# Fitting a minibinder to a DUF2493 domain-containing protein

The surface that this minibinder covered on its target, a DUF2493 domain-containing protein, took in a helix near the amino terminus, a second helix farther along the chain, and neighboring strands and loops. It offered aliphatic side chains and tyrosine rings, interspersed with serines and basic residues. The binder met it with three helices in a chain of 69 residues.

Target sequence: MTKLIDTVRLYSEHPEATSILHLDKNKYGKKPKLNILCTGSRNWTDKKLVKSVLSAYKSYDVTVIQGTSKGLDTIASEVAEELGMKTVGISAVQKYDARDLLLRNTVMVNKLEPSRDLVLAFRTSRMSKGTNDAVRKAVGRGLRVIIYTLDDKYPGGIKCSDFNLSTGADLPIVENPEVTG

Starting binder sequence: SVEKEIEEKFDELLDFVKILFEQRGISQWAYLDFIAKVRFLVDLNAKSAQDVVNIFLEEFQKFDDKLLQ

Predicted complex (target, then binder):
Amino acid sequence: MTKLIDTVRLYSEHPEATSILHLDKNKYGKKPKLNILCTGSRNWTDKKLVKSVLSAYKSYDVTVIQGTSKGLDTIASEVAEELGMKTVGISAVQKYDARDLLLRNTVMVNKLEPSRDLVLAFRTSRMSKGTNDAVRKAVGRGLRVIIYTLDDKYPGGIKCSDFNLSTGADLPIVENPEVTG
Amino acid sequence: SVEKEIEEKFDELLDFVKILFEQRGISQWAYLDFIAKVRFLVDLNAKSAQDVVNIFLEEFQKFDDKLLQ
């Protein structure tokens, strides 16, 4: 059985050896579609983190879906433009009505395909009700959800929680380790 | 700049790993899980392009171990 790590190590040492690795970049390097719902706190301010996280998906033809609120939604739209990604904004009918905001979350989640797409959530605390509603709905549809929460107990002040509830998941859900004092 | 070198190496390895996963028939879910974790670890820990390589290799070792179970 050929281990993937051996192929990756060979490539990292000898990137010119792709023909020896029997890789056809033209056949396998195409950008498939990926819709990403970005949701999060209205008081989120860390644009650098959002850009770093979204940049990891540049190998896909990404469309960023966001809810047009202040904070994370606006930042996600800005980052998407800077990365050359498509963006779709979905507004609540009455944006100060909590019921309409919850319905807007359902609309956004329902635009995602559980076998393909994912949710990125950015919370200033665990008590972000609107963000947690979107997360709960996405988890209920079997979508992959990754949550970044401000938490000084963790490296870089960010707790990363990776939720994978699809039965097709190949790896267990993991969180970043806590900072040890 | 060191930051530019880190991002260029990250992007290079990311593209390679995607091609490798597709060739080996590994699911998109496994790829998405891998890149999310590696992106975060690079942001926290990488101070050079070599650190990016080392982080990829360390996470790949864990990934290979899971696949062989």
């Amino acid at each position: 059985m050929t281990k993937l790590i051996d192929t990756v190590r060979l490539y990292s040492e000898h990137p010119e050896a792709t023909s020896i690795l029997h890789l056809d970049k033209n056949k396998y390097g195409k950008k498939p579609k990926l819709n990403i719902l970005c949701t999060g706190s209205r008081n989120w301010t860390d644009k650098k983190l959002v850009k770093s996280v979204l940049s990891a998906y540049k190998s896909y033809d990404v469309t960023v879906i966001q809810g047009t609120s202040k904070g994370l939604d606006t930042i996600a739209s800005e980052v998407a433009e800077e990365l050359g990604m498509k963006t779709v904004g979905i507004s609540a009918v009455q944006k100060y009505d909590a019921r309409d905001l919850l319905l807007r979350n359902t609309v956004m989640v329902n635009k995602l395909e559980p076998s393909r797409d994912l949710v990125l959530a950015f919370r200033t605390s665990r008590m972000s009700k609107g963000t947690n509603d979107a997360v709960r709905k996405a988890v209920g549809r079997g979508l992959r959800v990754i949550i970044y929460t401000l938490d000084d107990k963790y490296p870089g002040g960010i707790k990363c929680s990776d939720f994978n509830l699809s039965t097709g998941a190949d790896l267990p859900i993991v969180e970043n380790p806590e900072v040890t004092g | 700049s060191v930051e530019k070198e880190i991002e260029e190496k990250f992007d290079e390895l990311l593209d390679f790993v995607k091609i490798l996963f597709e060739q080996r028939g590994i699911s998109q879910w496994a790829y998405l899980d891998f890149i999310a974790k590696v992106r975060f670890l690079v942001d926290l820990n990488a101070k050079s392009a070599q650190d990016v390589v080392n982080i990829f290799l360390e996470e790949f070792q864990k990934f290979d171990d899971k696949l062989l179970q």

All structures and effects on binding described here were computational predictions, not measurements. Each design was compared with its parent, the best binder up to that point, and every mutation was in the binder.

## Design 1: Phe10→Ile

The Phe10→Ile design was predicted to underperform its parent. In the binder's first helix, Phe10 had rested against target Ala56, whereas the variant could not be placed reliably on the target. The shorter, branched isoleucine may have failed to fill the space occupied by the ring. Phe10 was kept.

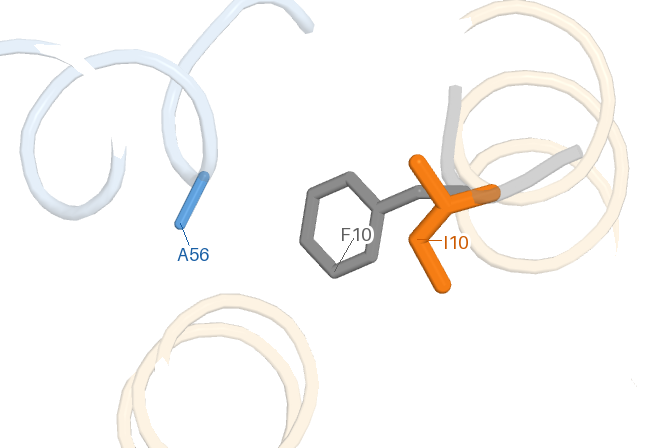
Phe10→Ile beside target Ala56, with the old side chain in gray, the new one in orange and target residues in blue. These views use one predicted model apiece and draw its polar contacts as dashes; a bond that most other predictions lack is treated as absent in the text.

## Design 2: Asp43→Glu and Gln61→Lys

Against the parent, Asp43→Glu with Gln61→Lys likely lost on predicted binding. Binder Asp43, in the second helix, had hydrogen-bonded to target Ser52, and Gln61, in the third, had touched target Ile5. One mutation lengthened an acid and the other added a positive charge. With no dependable model of the complex, neither could be blamed alone, and both were dropped.

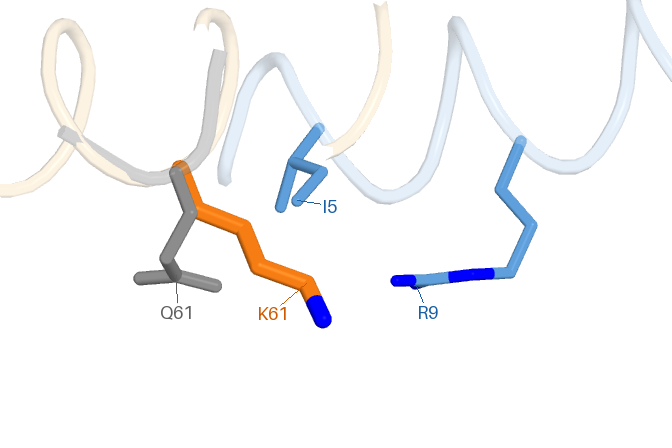
Gln61→Lys near target Ile5 and Arg9, overlaid on the parent's pose.

## Design 3: Phe10→Met and Phe40→Lys

With Phe10→Met and Phe40→Lys, the binder's modelled grip was looser than before. Phe40, in its second helix, had nestled among target Tyr148, Ile158, Cys160 and Asn176. A charged lysine would plausibly suit that largely nonpolar patch poorly, but the ring against target Ala56 was removed too. The variant's position was uncertain, and the parent stood.

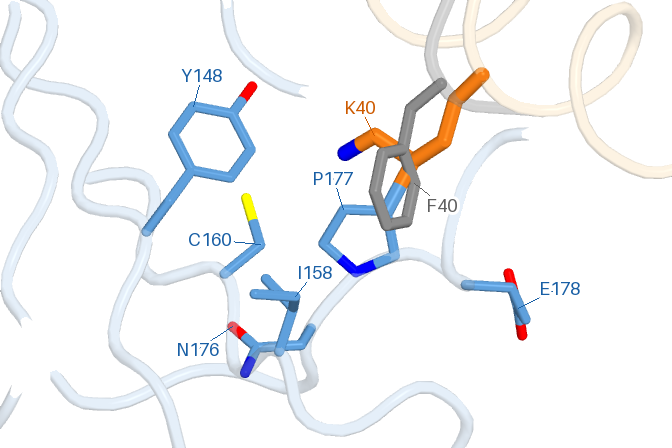
Phe40→Lys with target Tyr148, Ile158, Cys160 and Asn176.

## Design 4: Leu32→Ile and Ile35→Val

Taken together, Leu32→Ile and Ile35→Val appeared in the prediction to disfavor binding. In the binder's second helix, Leu32 had met target Tyr57, Tyr60 and Leu118, while Ile35 also touched that Tyr57. Both replacements remained hydrophobic, so altered branching or lost volume may have mattered, although no trustworthy arrangement emerged to show how. Neither was retained.

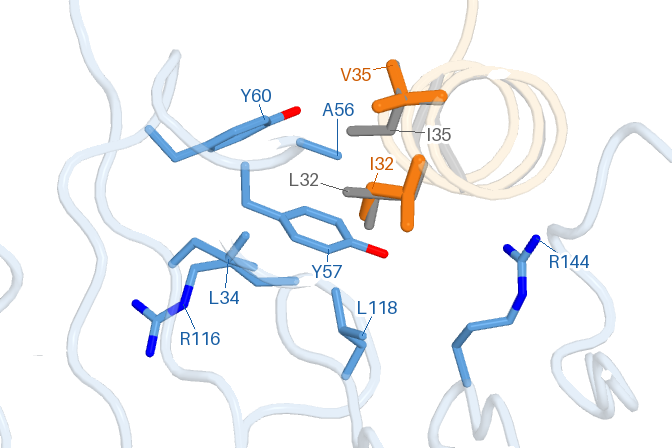
Leu32→Ile and Ile35→Val, overlaid on the parent's pose, near target Tyr57, Tyr60 and Leu118.

## Design 5: Glu22→Thr and Arg39→Phe

The variant carrying Glu22→Thr and Arg39→Phe was computed to be affinity-lowering. Binder Glu22 had lain against target Tyr28, and binder Arg39 had hydrogen-bonded to target Ser52 and Ser55. Phenylalanine cannot supply those bonds, and threonine is shorter and less suited to a helix than glutamate. Either could have contributed, but the binding geometry was unresolved. The pair was discarded.

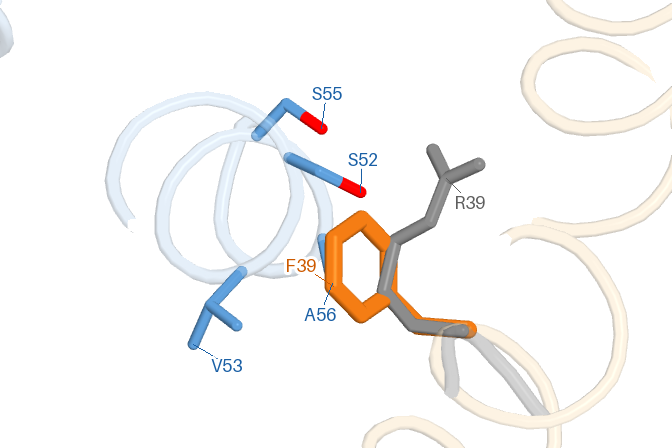
Arg39→Phe on the parent's pose, beside target Ser52, Ser55 and Ala56.

## Design 6: Leu57→Met

Were the binder to take on Leu57→Met, the expected result would be essentially no change in binding. This third-helix leucine had contacted target Val8 and Arg9. Methionine kept both and reached target Ile5, while binder Asp64 lost its packing there. One nonpolar chain seemed to serve as well as the other, and leucine stayed.

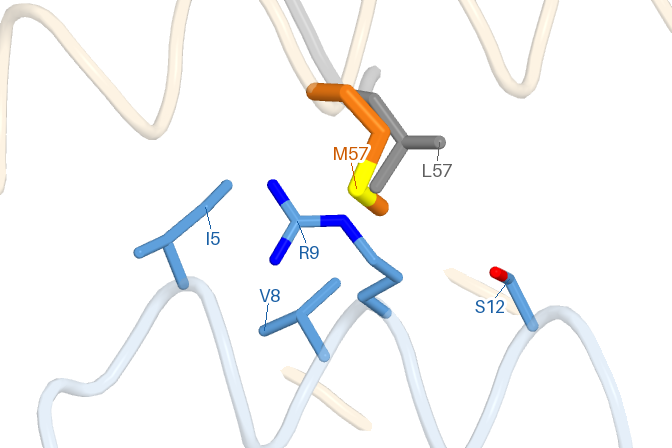
Leu57→Met among target Ile5, Val8, Arg9 and Ser12.

## Design 7: Leu20→Gln and Trp29→Glu

The combination of Leu20→Gln and Trp29→Glu fell behind the parent in the prediction. Binder Leu20 had covered target Leu4 and Thr7, and binder Trp29 had leaned on target Arg144. Both positions became more polar, which may have cost hydrophobic packing. Glutamate could in principle pair with arginine, but the complex was too uncertain to tell. Neither mutation was carried forward.

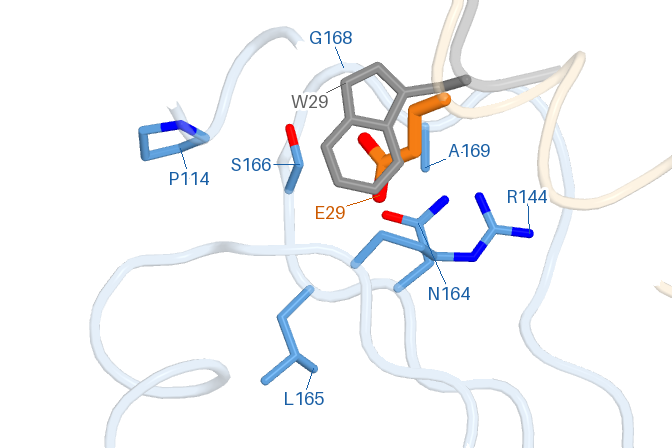
Trp29→Glu on the parent's pose, near target Pro114 and Arg144.

## Design 8: Lys18→Arg

Against the parent, Lys18→Arg won on predicted binding by a wide margin. Both residues reached from the binder's first helix to target Pro32, Ser59 and Tyr60, but the hydrogen bond moved from the backbone of target Lys30 to that of Ser59. Arginine's flat guanidinium group, with several hydrogen-bond donors, probably fitted this niche better. Although binder Ile35 and Phe40 lost some packing, this design became the parent.

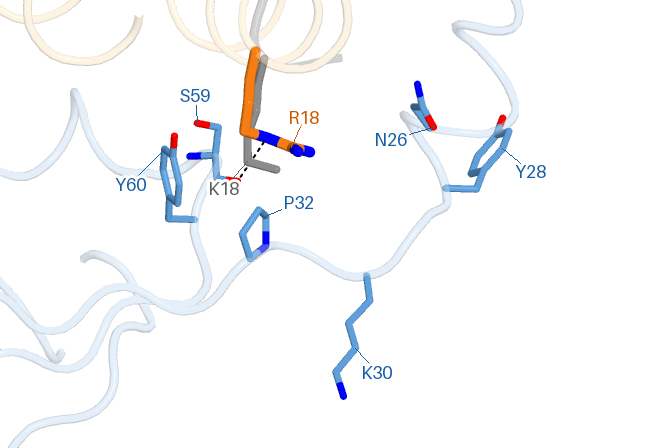
Lys18→Arg with target Lys30, Pro32, Ser59 and Tyr60.

## Design 9: Phe60→Leu

The Phe60→Leu variant's modelled grip was far tighter than before. In the binder's third helix, phenylalanine had touched target Leu4, Ile5 and Val8. Leucine kept only the last two, while binder Arg24 gained contact with target Met1. The smaller side chain may have let the helices settle together more comfortably, suggesting that fit mattered more than bulk. Leu60 was carried forward.

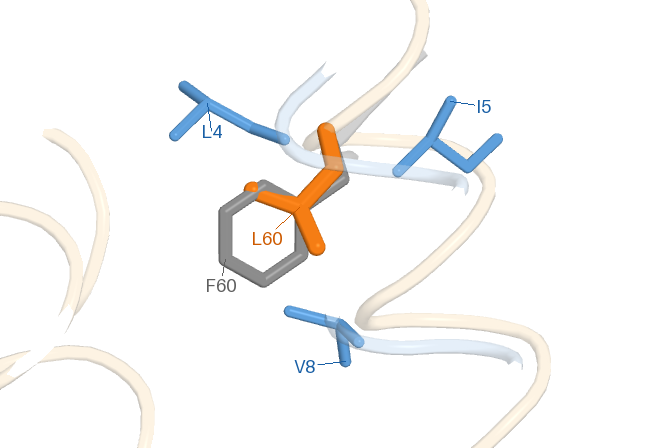
Phe60→Leu against target Leu4, Ile5 and Val8.

## Design 10: Arg24→Lys and Gln28→Ser

As a pair, Arg24→Lys and Gln28→Ser were predicted to disfavor binding strongly. Binder Arg24 had hydrogen-bonded to target Thr7 and the backbone of Thr2. Binder Gln28 had rested on target Tyr60 and bonded to the backbone of target Arg116. The replacements only grazed the surface. Losing hydrogen bonds at both sites probably explained the decline, though their shares could not be separated. The parent was kept.

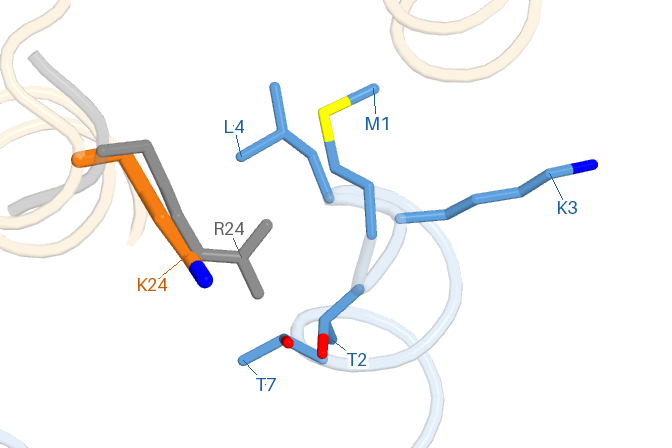
Arg24→Lys near target Met1, Thr2, Leu4 and Thr7.

## Design 11: Leu14→Ala and Phe63→Val

The variant with Leu14→Ala and Phe63→Val was computed to be affinity-enhancing. Binder Leu14 had contacted target Ala56, Lys58 and Ser59, whereas alanine merely brushed Ser59. Binder Val63 preserved the contact with target Leu4, and binder Val17, Trp29 and Ile35 picked up target Val8, Ser115 and Tyr57, respectively. Trimming bulk may have let other side chains approach, but neither mutation was tested alone. Both entered the parent.

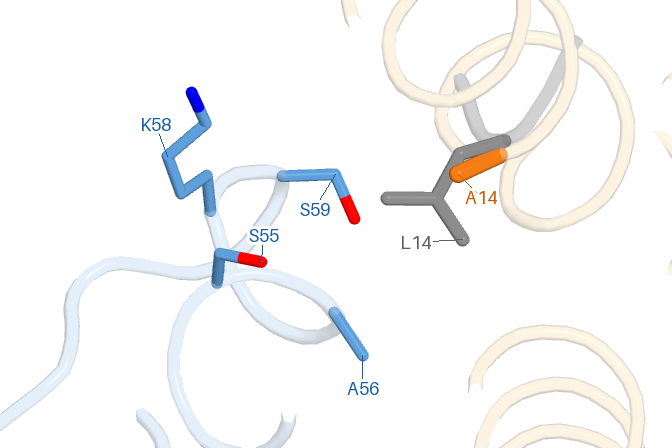
Leu14→Ala beside target Ala56, Lys58 and Ser59.

## Design 12: Leu13→Tyr and Asp43→Tyr

Giving the binder Leu13→Tyr and Asp43→Tyr brought a predicted improvement in binding. Leu13 had touched only target Tyr11, while Tyr13 also reached target Val8 and Ser12. At binder position 43, a hydrogen bond to target Ser52 gave way to packing across target Lys48, Leu49 and Ser52. The broad rings presumably buried more of the two target helices, and both were carried forward.

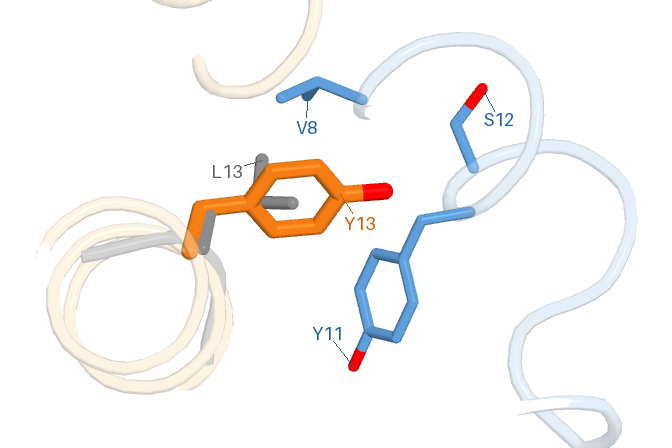
Leu13→Tyr with target Val8, Tyr11 and Ser12.

## Design 13: Trp29→Gln and Arg39→Asn

The design combining Trp29→Gln and Arg39→Asn roughly matched the parent in predicted binding. Binder Gln29 traded packing on target Arg144 for hydrogen bonds to the target backbone at Pro114 and Gly142. Binder Asn39 lost the bond to target Ser55 but bonded to the backbone of target Ser52. The new polar contacts may have offset those lost, and the parent was unchanged.

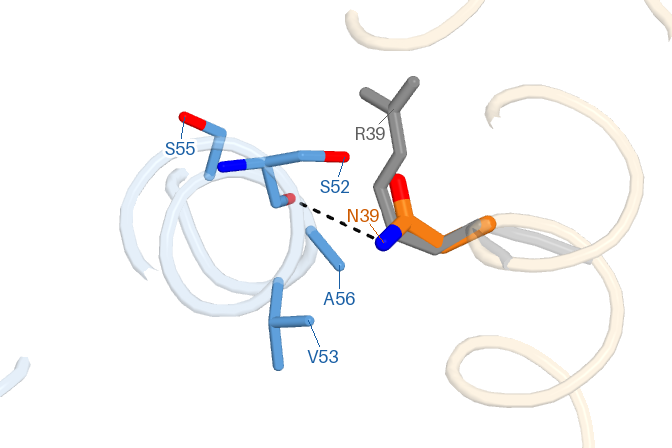
Arg39→Asn near target Ser52, Ser55 and Ala56.

## Design 14: Glu12→Ser and Tyr13→Leu

Against the parent, Glu12→Ser with Tyr13→Leu likely tied on modelled binding. Binder Ser12 maintained the hydrogen bond to target Tyr11. Leu13 gave up target Val8 and Ser12, but binder Val17 and Val53 took over those contacts. Tolerance of this reversion hinted that Tyr43 mattered more in design 12, although the accompanying mutation clouded that inference. The parent stood.

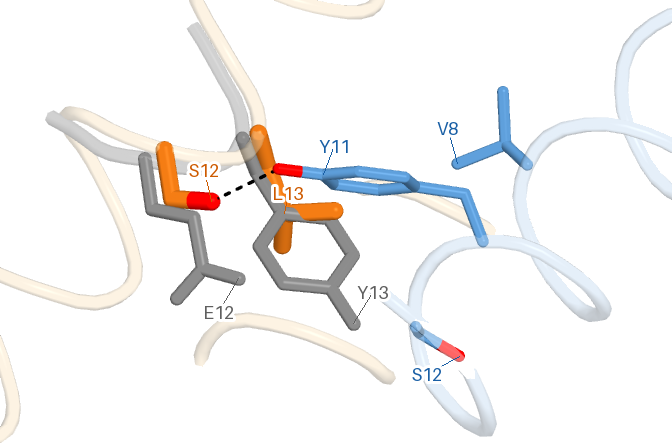
Tyr13→Leu and Glu12→Ser beside target Val8, Tyr11 and Ser12.

## Design 15: Trp29→Leu

The Trp29→Leu variant's predicted grip was neither appreciably tighter nor looser. Near the start of the binder's second helix, leucine touched target Ser115 in place of Arg144, and binder Gln28 gained a bond to the backbone of target Lys33. As in design 13, the large indole ring seemed dispensable, but with no advantage to replacing it, Trp29 remained.

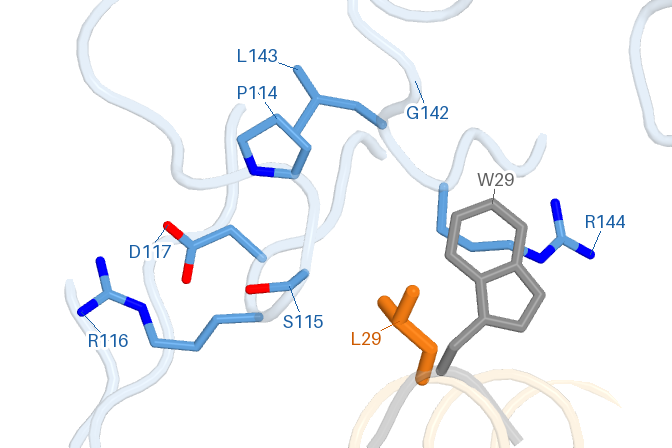
Trp29→Leu with target Ser115, Arg116 and Arg144.

## Design 16: Tyr31→Trp

Taken on its own, Tyr31→Trp appeared binding-neutral in the model. Binder Tyr31 had lain against target Tyr60, and tryptophan hydrogen-bonded to that residue instead. Nearby, binder Leu32 lost target Leu34 and gained Arg144. These exchanges apparently balanced, suggesting room for either aromatic side chain. Tyr31 was kept.

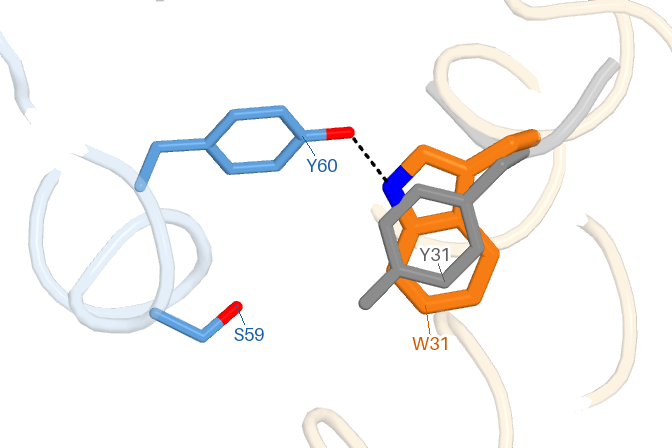
Tyr31→Trp beside target Ser59 and Tyr60.

## Design 17: Glu12→Phe and Leu32→Tyr

The variant bearing Glu12→Phe and Leu32→Tyr was computed to be affinity-preserving. Binder Phe12 lost the hydrogen bond to target Tyr11 and found no lasting partner. Binder Tyr32 left target Leu34 and Tyr57 for Leu118 and Arg144, and bonded to the backbone of target Arg116. A gain may have cancelled a loss, or both mutations may have been neutral. Neither was adopted.

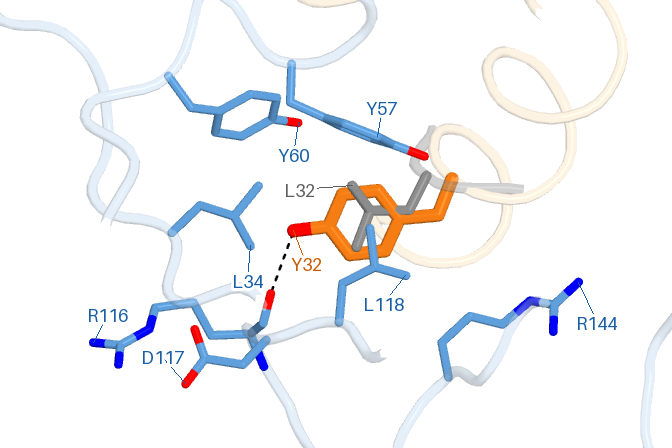
Leu32→Tyr among target Leu34, Tyr57, Arg116, Leu118 and Arg144.

## Design 18: Gln61→Glu

Were the binder to take on Gln61→Glu, predicted binding would stay about the same. Both side chains touched target Ile5 from the third helix. Their similar shapes probably preserved that contact despite the added negative charge, and the parent was retained.

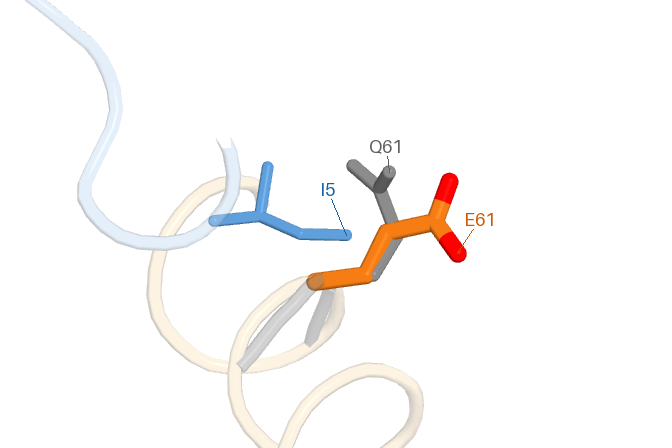
Gln61→Glu next to target Ile5.

## The resulting binder

Design 12 was the best overall, with a confidently modelled interface and far better predicted binding than the start. It carried Leu13→Tyr, Leu14→Ala, Lys18→Arg, Asp43→Tyr, Phe60→Leu and Phe63→Val.

Final binder sequence: SVEKEIEEKFDEYADFVRILFEQRGISQWAYLDFIAKVRFLVYLNAKSAQDVVNIFLEELQKVDDKLLQ

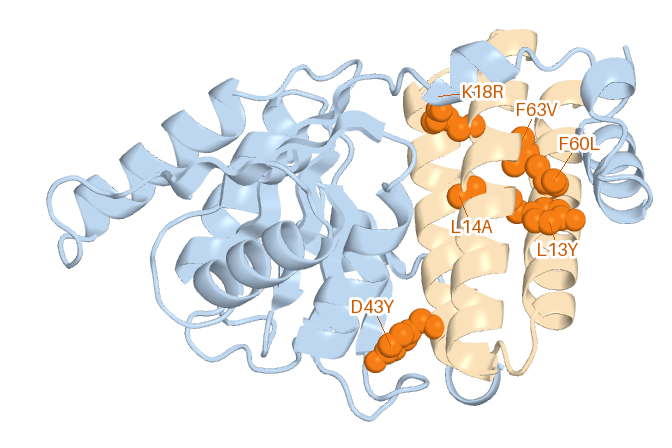
The final complex, with the target in pale blue, the binder in pale orange and side chains that differ from the start as orange spheres.

## What this target wants from a binder

The predictions most clearly favored arginine at binder position 18, bonded to target Ser59, and leucine at 60, against target Ile5 and Val8. Each brought a large gain alone. Paired mutations supported smaller residues at 14 and 63 and tyrosines at 13 and 43, though leucine also served at 13.

Elsewhere in the binder, the predictions favored keeping Phe10 against target Ala56. On evidence from pairs, they also favored the long hydrogen-bonding side chains of Arg24 and Gln28, hydrophobic packing at 20, 32, 35 and 40, and a hydrogen-bond donor at 39. Positions 12, 29, 31, 57 and 61 each accepted an alternative.

The changes to avoid were shortening binder residues 24 and 28 together, placing isoleucine at 10 and, more tentatively, putting polar or charged groups at 20 and 40. Chemical similarity was an unreliable guide, since exchanging lysine and arginine figured in both a large predicted gain and a large predicted loss.